# Substitutions in a nanobody against a bacterial DUF4123 domain-containing protein

Target, a bacterial DUF4123 domain-containing protein: MTSSSVVTQWQALADGYPQVKSISRPFEGGALSCLISRHQVPALLDLLRRYLQQHGMEIEQLGEGLPDYLVLAQQLQCQGDNFETEFLAPIKLYLQLTADFGGYLLCLQSDHSELLAQVQQLAPTPPMPWESFPELDPDTLGGLQGSLAFWQDYLWGPYWQWLRRSGIPKLGDGELARRWEEYSHWHNGEPELAAEQI

Starting nanobody, numbered sequentially along the chain: QVQLQESGGGLVQAGGSLRLSCAASGTTVSSVAMGWYRQAPGKEREFVAAIGRLGLTDYADSVKGRFTISRDNAKNTVYLQMNSLKPEDTAVYYCAVSRSPLGFTDEYDYWGQGTQVTVSS

A model of the two together, with the target as the first chain:
């Protein structure tokens, strides 16, 4: 159930990465999700803290709801692999970070489109596939199932498609990078059609 | 293919409880977003509750504190526990699933057939 004004506001961000979609739950706004490398999480948190502060959030609320990365990382190591926080004023923002695939699964929702645009401008990047799956030989992969299919369809694939807008992507030097580049060409050449037919 | 089977509906007196079940096949409930919707005669289908892939839950204001969504990954089933039922909760309840990935969604790809809940005064 989406109002037409909310859909129009978020359509301007639909061509970016991570893709932003309008959503009505838990509040009306836009949402994005992706896999983000661990080294970018400090910059993400700094962006969120500065944006909230610029819009009137008190320093004490920021400290309670959005800890420094060092504190967050310790919490994830000691208390579980999931961090979650929500603010309803002065802006609405929901953030979830879950450790997986060698990085973090990011879910971010806000009623402020400029905030989500700034996250797209941050250029979140996932870990490289050999960092997510260090023991996997990409040359042996055919049909995908389970966590690997989820990673390909919702995390890696969308990132690869975004990279391809700027030319043939290069993931690194050496044989391992070449193998994962070939995997990515094979599994993303026709992935939209194959996924819809299954 | 994805199929959803609701059960657990029935007739109950006001103040009573029911637990609805939605058994899924062709997908894994831990890998999708799932929701419950309801539709009373002559009214539009309305949101009741949702659970995201990572376990995040949300509820319509009219059911907060009375209804609880949960899932059992071993049984591949999502539940809606409905307590303190009121006559206005009378409706056909539908479960729905979206294969989109991480959070909540307004777009659901597959729907169950529905189960009737009737709350008498």
């Amino acid at each position: 159930m989406t109002s037409s004004s909310v859909v129009t506001q978020w359509q301007a961000l639909a061509d970016g990465y991570p893709q932003v979609k309008s959503i009505s739950r838990p509040f009306e706004g836009g949402a994005l999700s992706c896999l983000i490398s661990r080294h970018q999480v400090p910059a993400l948190l700094d962006l969120l803290r500065r944006y909230l502060q610029q819009h009137g959030m008190e320093i004490e609320q920021l400290g309670e709801g959005l800890p420094d990365y060092l504190v967050l990382a310790q919490q994830l190591q000691c208390q579980g692999d999931n961090f979650e926080t929500e603010f309803l004023a002065p802006i609405k923002l929901y953030l979830q970070l879950t450790a997986d695939f060698g990085g973090y699964l990011l879910c971010l929702q806000s009623d402020h489109s400029e905030l989500l645009a700034q996250v797209q401008q941050l250029a979140p990047t996932p870990p490289m596939p050999w960092e997510s799956f260090p023991e996997l030989d990409p040359d042996t992969l055919g049909g995908l199932q389970g966590s690997l299919a989820f990673w390909q369809d919702y995390l890696w694939g969308p990132y690869w498609q975004w990279l391809r807008r700027s030319g043939i992507p290069k993931l690194g030097d050496g044989e391992l990078a070449r193998r994962w580049e070939e995997y990515s060409h094979w599994h993303n050449g026709e992935p939209e059609l194959a996924a819809e037919q299954i | 293919q994805v199929q959803l089977q609701e059960s657990g509906g029935g007739l109950v007196q006001a103040g009573g409880s029911l637990r609805l079940s939605c058994a899924a096949s062709g997908t894994t409930v831990s890998s999708v977003a799932m929701g419950w919707y309801r539709q009373a005669p002559g009214k539009e289908r309305e949101f009741v509750a949702a659970i995201g892939r990572l376990g995040l839950t949300d509820y319509a204001d009219s059911v907060k504190g009375r209804f609880t969504i949960s899932r059992d990954n071993a049984k591949n089933t999502v539940y809606l526990q409905m307590n303190s039922l009121k006559p206005e909760d009378t409706a056909v309840y539908y479960c729905a699933v979206s294969r989109s990935p991480l959070g909540f969604t307004d777009e659901y790809d597959y729907w169950g057939q529905g189960t009737q809940v009737t709350v008498s005064s």

All structures and effects on binding here are computed predictions, plausible estimates that have not been measured.

1. Q: The binder's P101, in CDR3, rests against target F150 and Y154. Is P101->E likely to make the binder stickier? A: No, likely less sticky, so the starting design remains the parent, the design on which the next round builds. The variant has no reliable modelled pose. A carboxylate probably suits these aromatic rings less well than proline's nonpolar ring does.

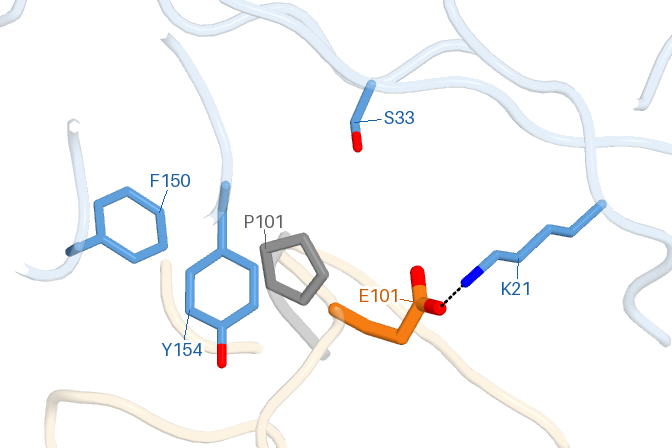
P101->E near target K21, S33, F150 and Y154, with the old side chain gray, the new one orange and target residues blue. Dashes in these pictures mark polar contacts in a single prediction; some don't hold up in repeat predictions, and the text doesn't count them.

2. Q: The binder's R53, in CDR2, only grazes target L105. Might the R53->H variant be expected to bind more poorly? A: Yes, poorer binding is expected, and R53 stays. The histidine lies against target F150, but this new contact apparently fails to make up for arginine's reach or charge.

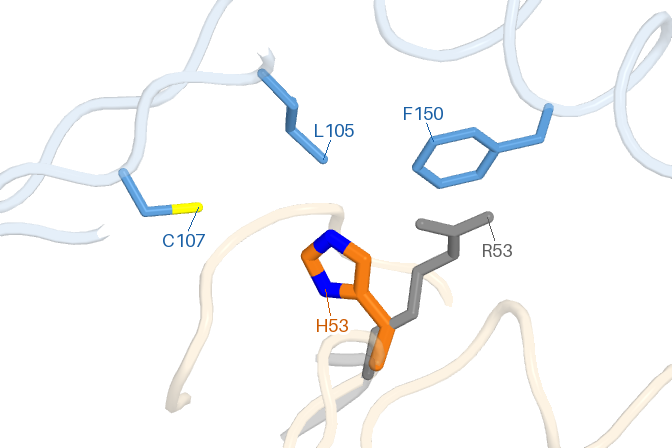
R53->H with target L105, C107 and F150.

3. Q: Is complex formation favoured or disfavoured by P101->Y, which replaces the binder proline beside target F150 and Y154 with an aromatic residue? A: Disfavoured, by prediction, and the parent stands. No dependable pose emerges. An aromatic patch need not welcome another ring, and proline's compact shape or backbone constraint may matter more.

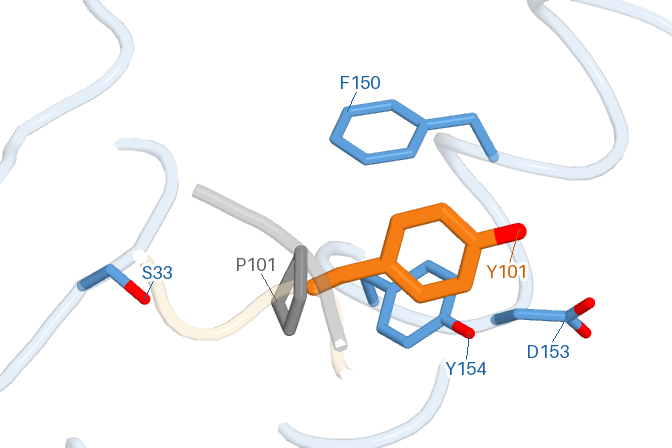
P101->Y laid onto the parent's pose, with target S33, F150, D153 and Y154.

4. Q: The binder's R99, in CDR3, brushes target Y154. Which bin does R99->K belong in: stronger binder, weaker binder or no change? A: Weaker binder is the prediction, so it is dropped. Lysine makes only glancing contact with target F150 and Y154. The charge is conserved, and these faint contacts do not explain the loss.

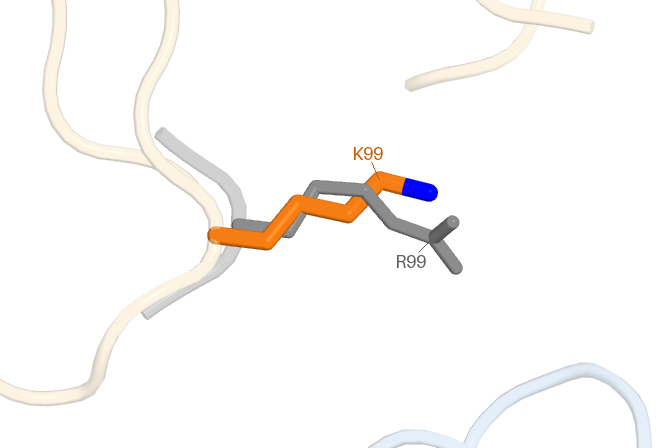
R99->K, with the parent laid onto the variant's pose and no target residue close enough to draw.

5. Q: The binder's S100, in CDR3, just reaches target Y154. Briefly, what does S100->I do to binding? A: It is predicted to impair it greatly, and serine stays. The variant cannot be placed with confidence. A branched, hydrophobic side chain may distort the loop or sit poorly in a spot that prefers a polar group.

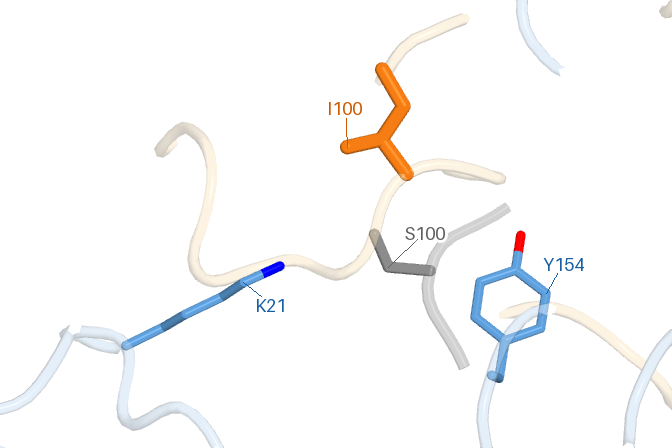
S100->I laid onto the parent's pose, with target K21 and Y154.

6. Q: In the binder, R99 skims target Y154, P101 meets target F150 and Y154, L102 lies on target S33, and G103 grazes target C107. Is a variant with R99->K, P101->D, L102->F and G103->L a stronger binder than the parent, or a weaker one? A: A far weaker one, as modelled, and all four are discarded. There is no trustworthy pose. Rounds 1 and 4 cast suspicion on the acid at 101 and the lysine at 99, but the blame cannot be divided.

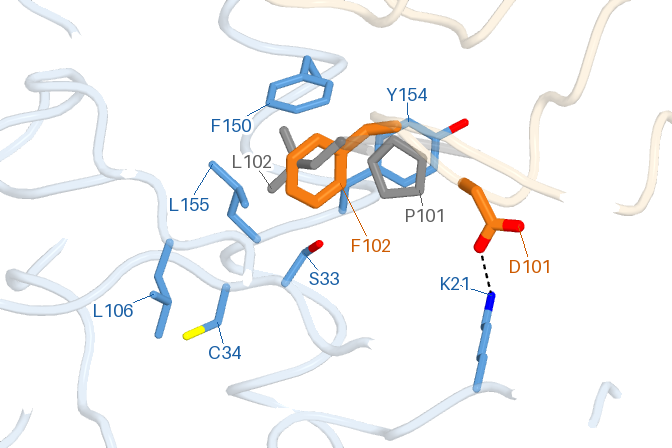
L102->F and P101->D among target residues including K21, S33, F150 and Y154.

7. Q: Is P101->W, which puts the largest side chain where the binder's proline touches target F150 and Y154, likely to make the binder stickier? A: No, likely less sticky, and proline is retained. The pose is again uncertain. With glutamate, tyrosine and tryptophan each falling short, the position seems to need proline's small size or rigidity.

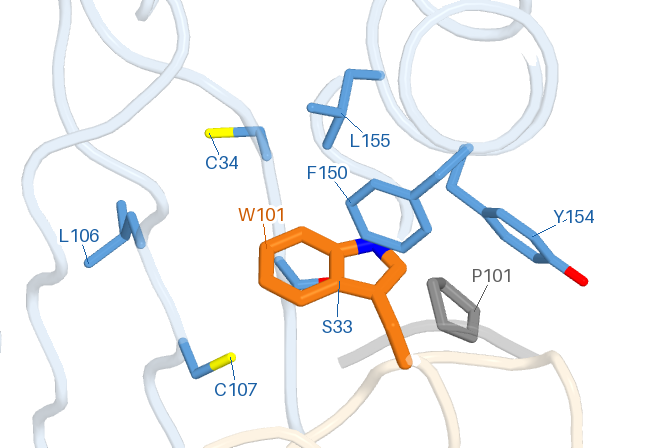
P101->W among target residues including S33, C107, F150 and Y154.

8. Q: Binder R53 and Y59 lightly touch target L105 and R25, respectively, while binder P101 sits on target F150 and Y154, and binder L102 on target S33. Might combining R53->M, Y59->W, P101->F and L102->Y give poorer binding? A: Yes, much poorer binding is expected, and the parent is unchanged. No reliable pose is found. Losing P101 plausibly contributes, although this round isolates none of the four.

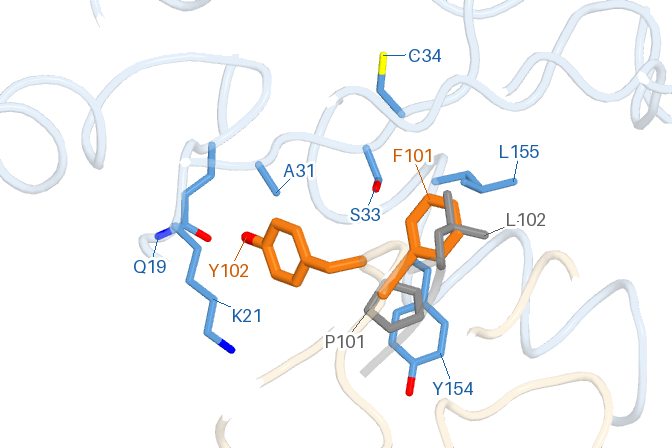
P101->F and L102->Y among target residues including K21, A31, S33 and Y154.

9. Q: The binder's A33, in CDR1, has no consistent contact with the target. Is complex formation favoured or disfavoured by A33->I? A: Favoured, by prediction, and this variant becomes the parent. Isoleucine makes no lasting target contact either, so the contacts do not explain the gain. It might fill space within the nanobody and support the binding loops.

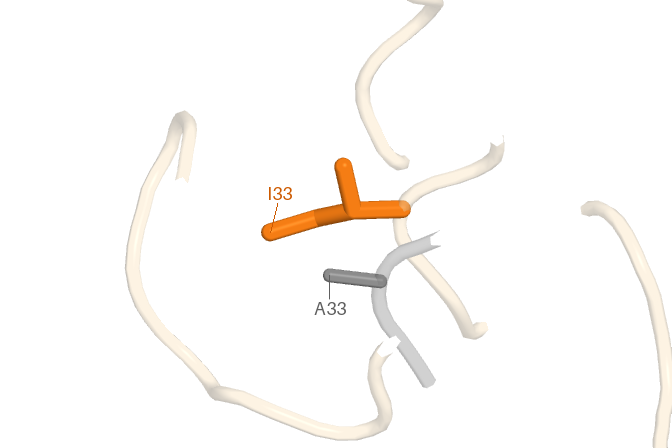
A33->I, with no target residue close enough to draw.

10. Q: The binder's F104, in CDR3, lies against target R25 and P26. Does F104->N sort as stronger binder, weaker binder or no change? A: A much weaker binder is predicted, so F104 stays. Asparagine still touches target R25 but loses P26. A small polar amide probably cannot replace the broad surface that an aromatic ring offers this target loop.

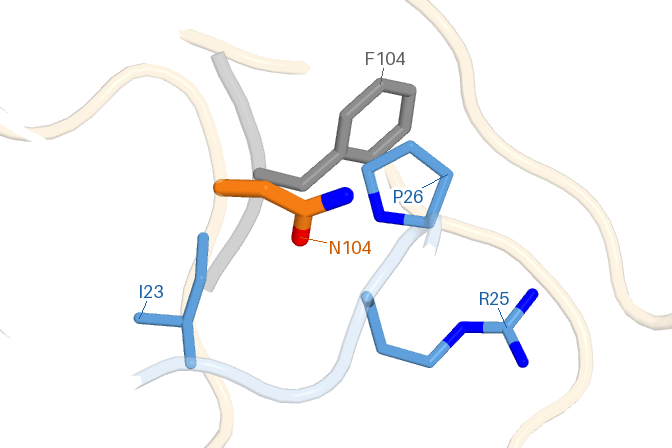
F104->N with target I23, R25 and P26.

11. Q: The binder's D58, in CDR2, contacts target R25 and P26 and forms a salt bridge with that arginine. In brief, how does D58->I affect binding? A: It severely impairs predicted binding and is set aside. The variant has no well-defined pose. The likely cost is the salt bridge, removed with no other change to compensate.

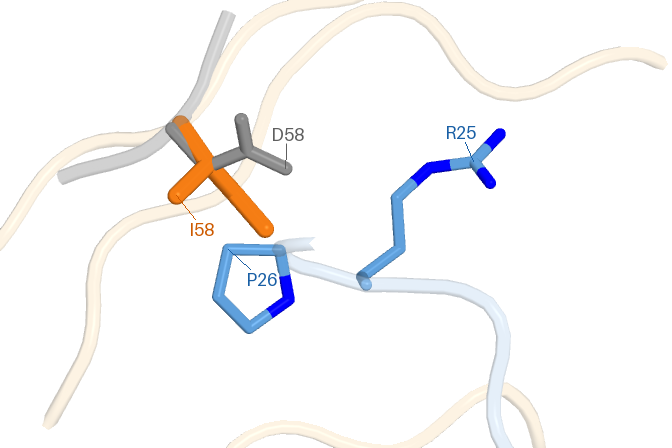
D58->I with target R25 and P26.

12. Q: Binder L56 rests on target Y94, and binder G103 skims target Y94 and C107. Binder D58 and F104 both contact target R25 and P26, with D58 forming the salt bridge. Which better describes a variant with L56->R, D58->I, G103->P and F104->Y: stronger than the parent, or weaker? A: Stronger, as modelled, and all four enter the parent. Binder R56 lies along target P26 and Y94, forms a salt bridge with target E86 and hydrogen-bonds to target Q109. Binder I58 covers target R25 and P26, binder P103 meets target A31 and Y94, and binder Y104 meets target I23 and R25. Target R25 loses a backbone hydrogen bond with binder Y59 but gains a salt bridge with binder D106. The new charge pairs may explain why I58 is now tolerated, and proline may stiffen CDR3, but no single substitution can take the credit.

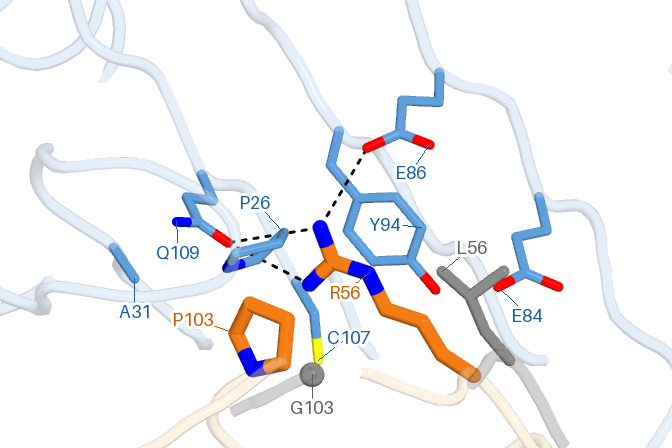
L56->R and G103->P among target residues including P26, A31, E86, Y94 and Q109.

13. Q: Binder L54 touches target N82 and Q96, binder R99 touches target Y154, and binder L102 touches target K21, A31 and L32. Binder D106 hydrogen-bonds to target S24 and pairs with target R25. Are L54->F, R99->L, L102->K and D106->L together likely to make the binder stickier? A: No, likely far less sticky, and none is kept. No convincing pose results. Leucine cannot make the polar bonds of D106, and a lysine near target K21 may be repelled, though neither effect is tested alone.

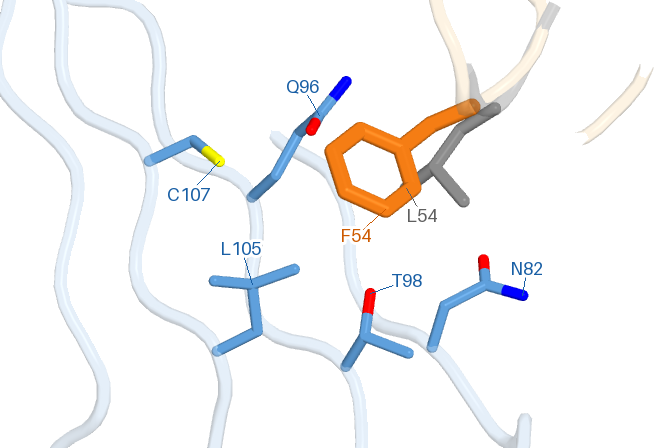
L54->F laid onto the parent's pose, with target N82, Q96, T98, L105 and C107.

14. Q: The binder's R56 engages target P26, E86, Y94 and Q109. Might the R56->K variant be expected to bind more poorly? A: Yes, poorer binding is expected, and arginine remains. Lysine loses those contacts and merely brushes target E84, while binder P103 comes away from target A31. Positive charge alone seems insufficient: arginine's longer reach and flat guanidinium probably let it serve several partners at once.

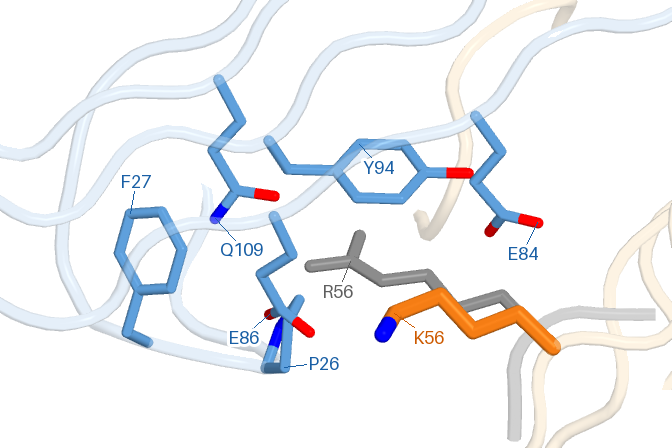
R56->K with target P26, F27, E84, E86, Y94 and Q109.

15. Q: The binder's P103 sits against target A31 and Y94. Is complex formation favoured or disfavoured by P103->A? A: Neither; predicted formation is about the same, and the parent keeps proline. Alanine holds only target Y94. Binder L102 gains contact with target S33, while binder D106 loses its salt bridge to target R25. These shifts may offset one another, and proline appears dispensable here.

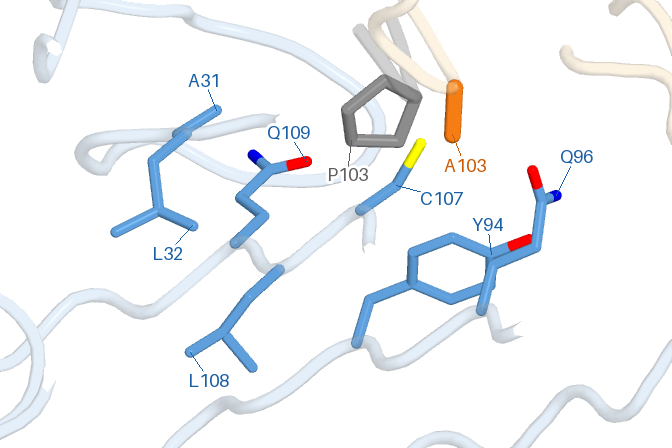
P103->A among target residues including A31, Y94, C107 and Q109.

16. Q: The binder's S100 still makes only slight contact with target Y154. Where does S100->E belong: stronger binder, weaker binder or no change? A: Stronger binder, by prediction, and it becomes the parent. Glutamate lies against target K21 and Y154 and forms a salt bridge with the lysine. Binder P101 gains a backbone hydrogen bond to target S33, and binder P103 reaches target L108 and Q109. The charge pair probably helps seat the loop, which isoleucine in round 5 could not do.

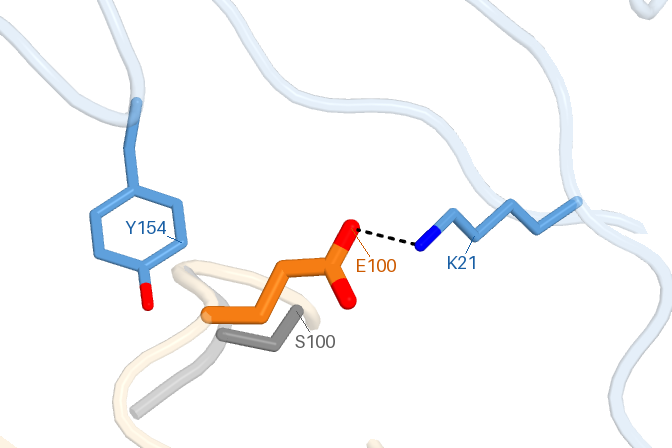
S100->E with target K21 and Y154.

17. Q: The binder's L54, in CDR2, rests on target N82, E84 and Q96. Briefly, what does L54->I do to binding? A: Essentially no effect is predicted, so leucine stays. Isoleucine touches the same three residues, suggesting that either isomer fits these strands. Binder R56 loses its hydrogen bond to target Q109, and binder E100 its close packing against target K21, apparently at little cost.

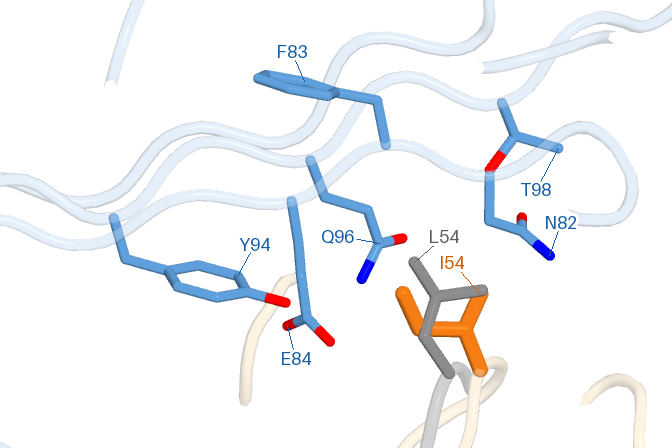
L54->I among target residues including N82, E84 and Q96.

The best design is the parent from round 16, carrying A33->I, L56->R, D58->I, S100->E, G103->P and F104->Y. It is predicted to bind far better than the starting nanobody, and its interface is modelled with confidence.

Final sequence: QVQLQESGGGLVQAGGSLRLSCAASGTTVSSVIMGWYRQAPGKEREFVAAIGRLGRTIYADSVKGRFTISRDNAKNTVYLQMNSLKPEDTAVYYCAVSREPLPYTDEYDYWGQGTQVTVSS

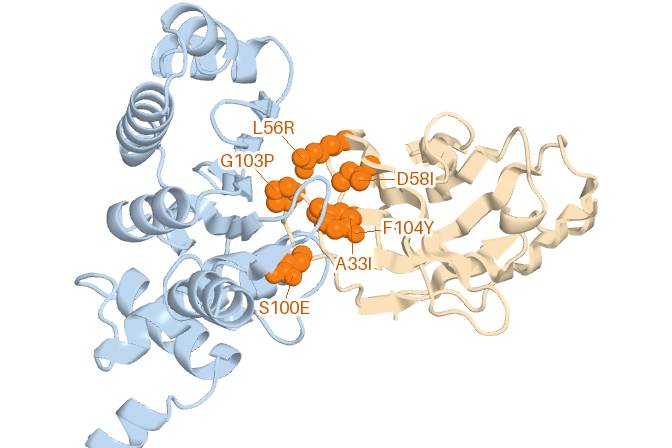
The whole final complex, with the target pale blue, the binder pale orange and side chains that differ from the start as orange spheres.

The predictions favour an interface carried by CDR3 and CDR2, with two well-placed charges: glutamate at binder position 100 for target K21, and arginine at 56 for target E86 and its neighbours. They favour proline at binder position 101 against target F150 and Y154, an aromatic ring at 104 beside target R25, and the original arginines at 53 and 99. Isoleucine at binder position 33 helps without steady target contact.

In the final model, binder D106 hydrogen-bonds to target S24, binder L102 lies on target A31 and L32, and the binder's framework F47 rests on target R25, though none is tested alone. There is some latitude at binder position 54, for leucine or isoleucine, and at 103, for proline or alanine.

In the binder, the predictions argue against acidic or bulky residues at 101, isoleucine at 100, asparagine at 104, histidine at 53, and lysine in place of arginine at 56 or 99. They also argue against swapping D58 for isoleucine on its own: that substitution is tolerated only alongside others, in a design where target R25 at first finds another acidic partner.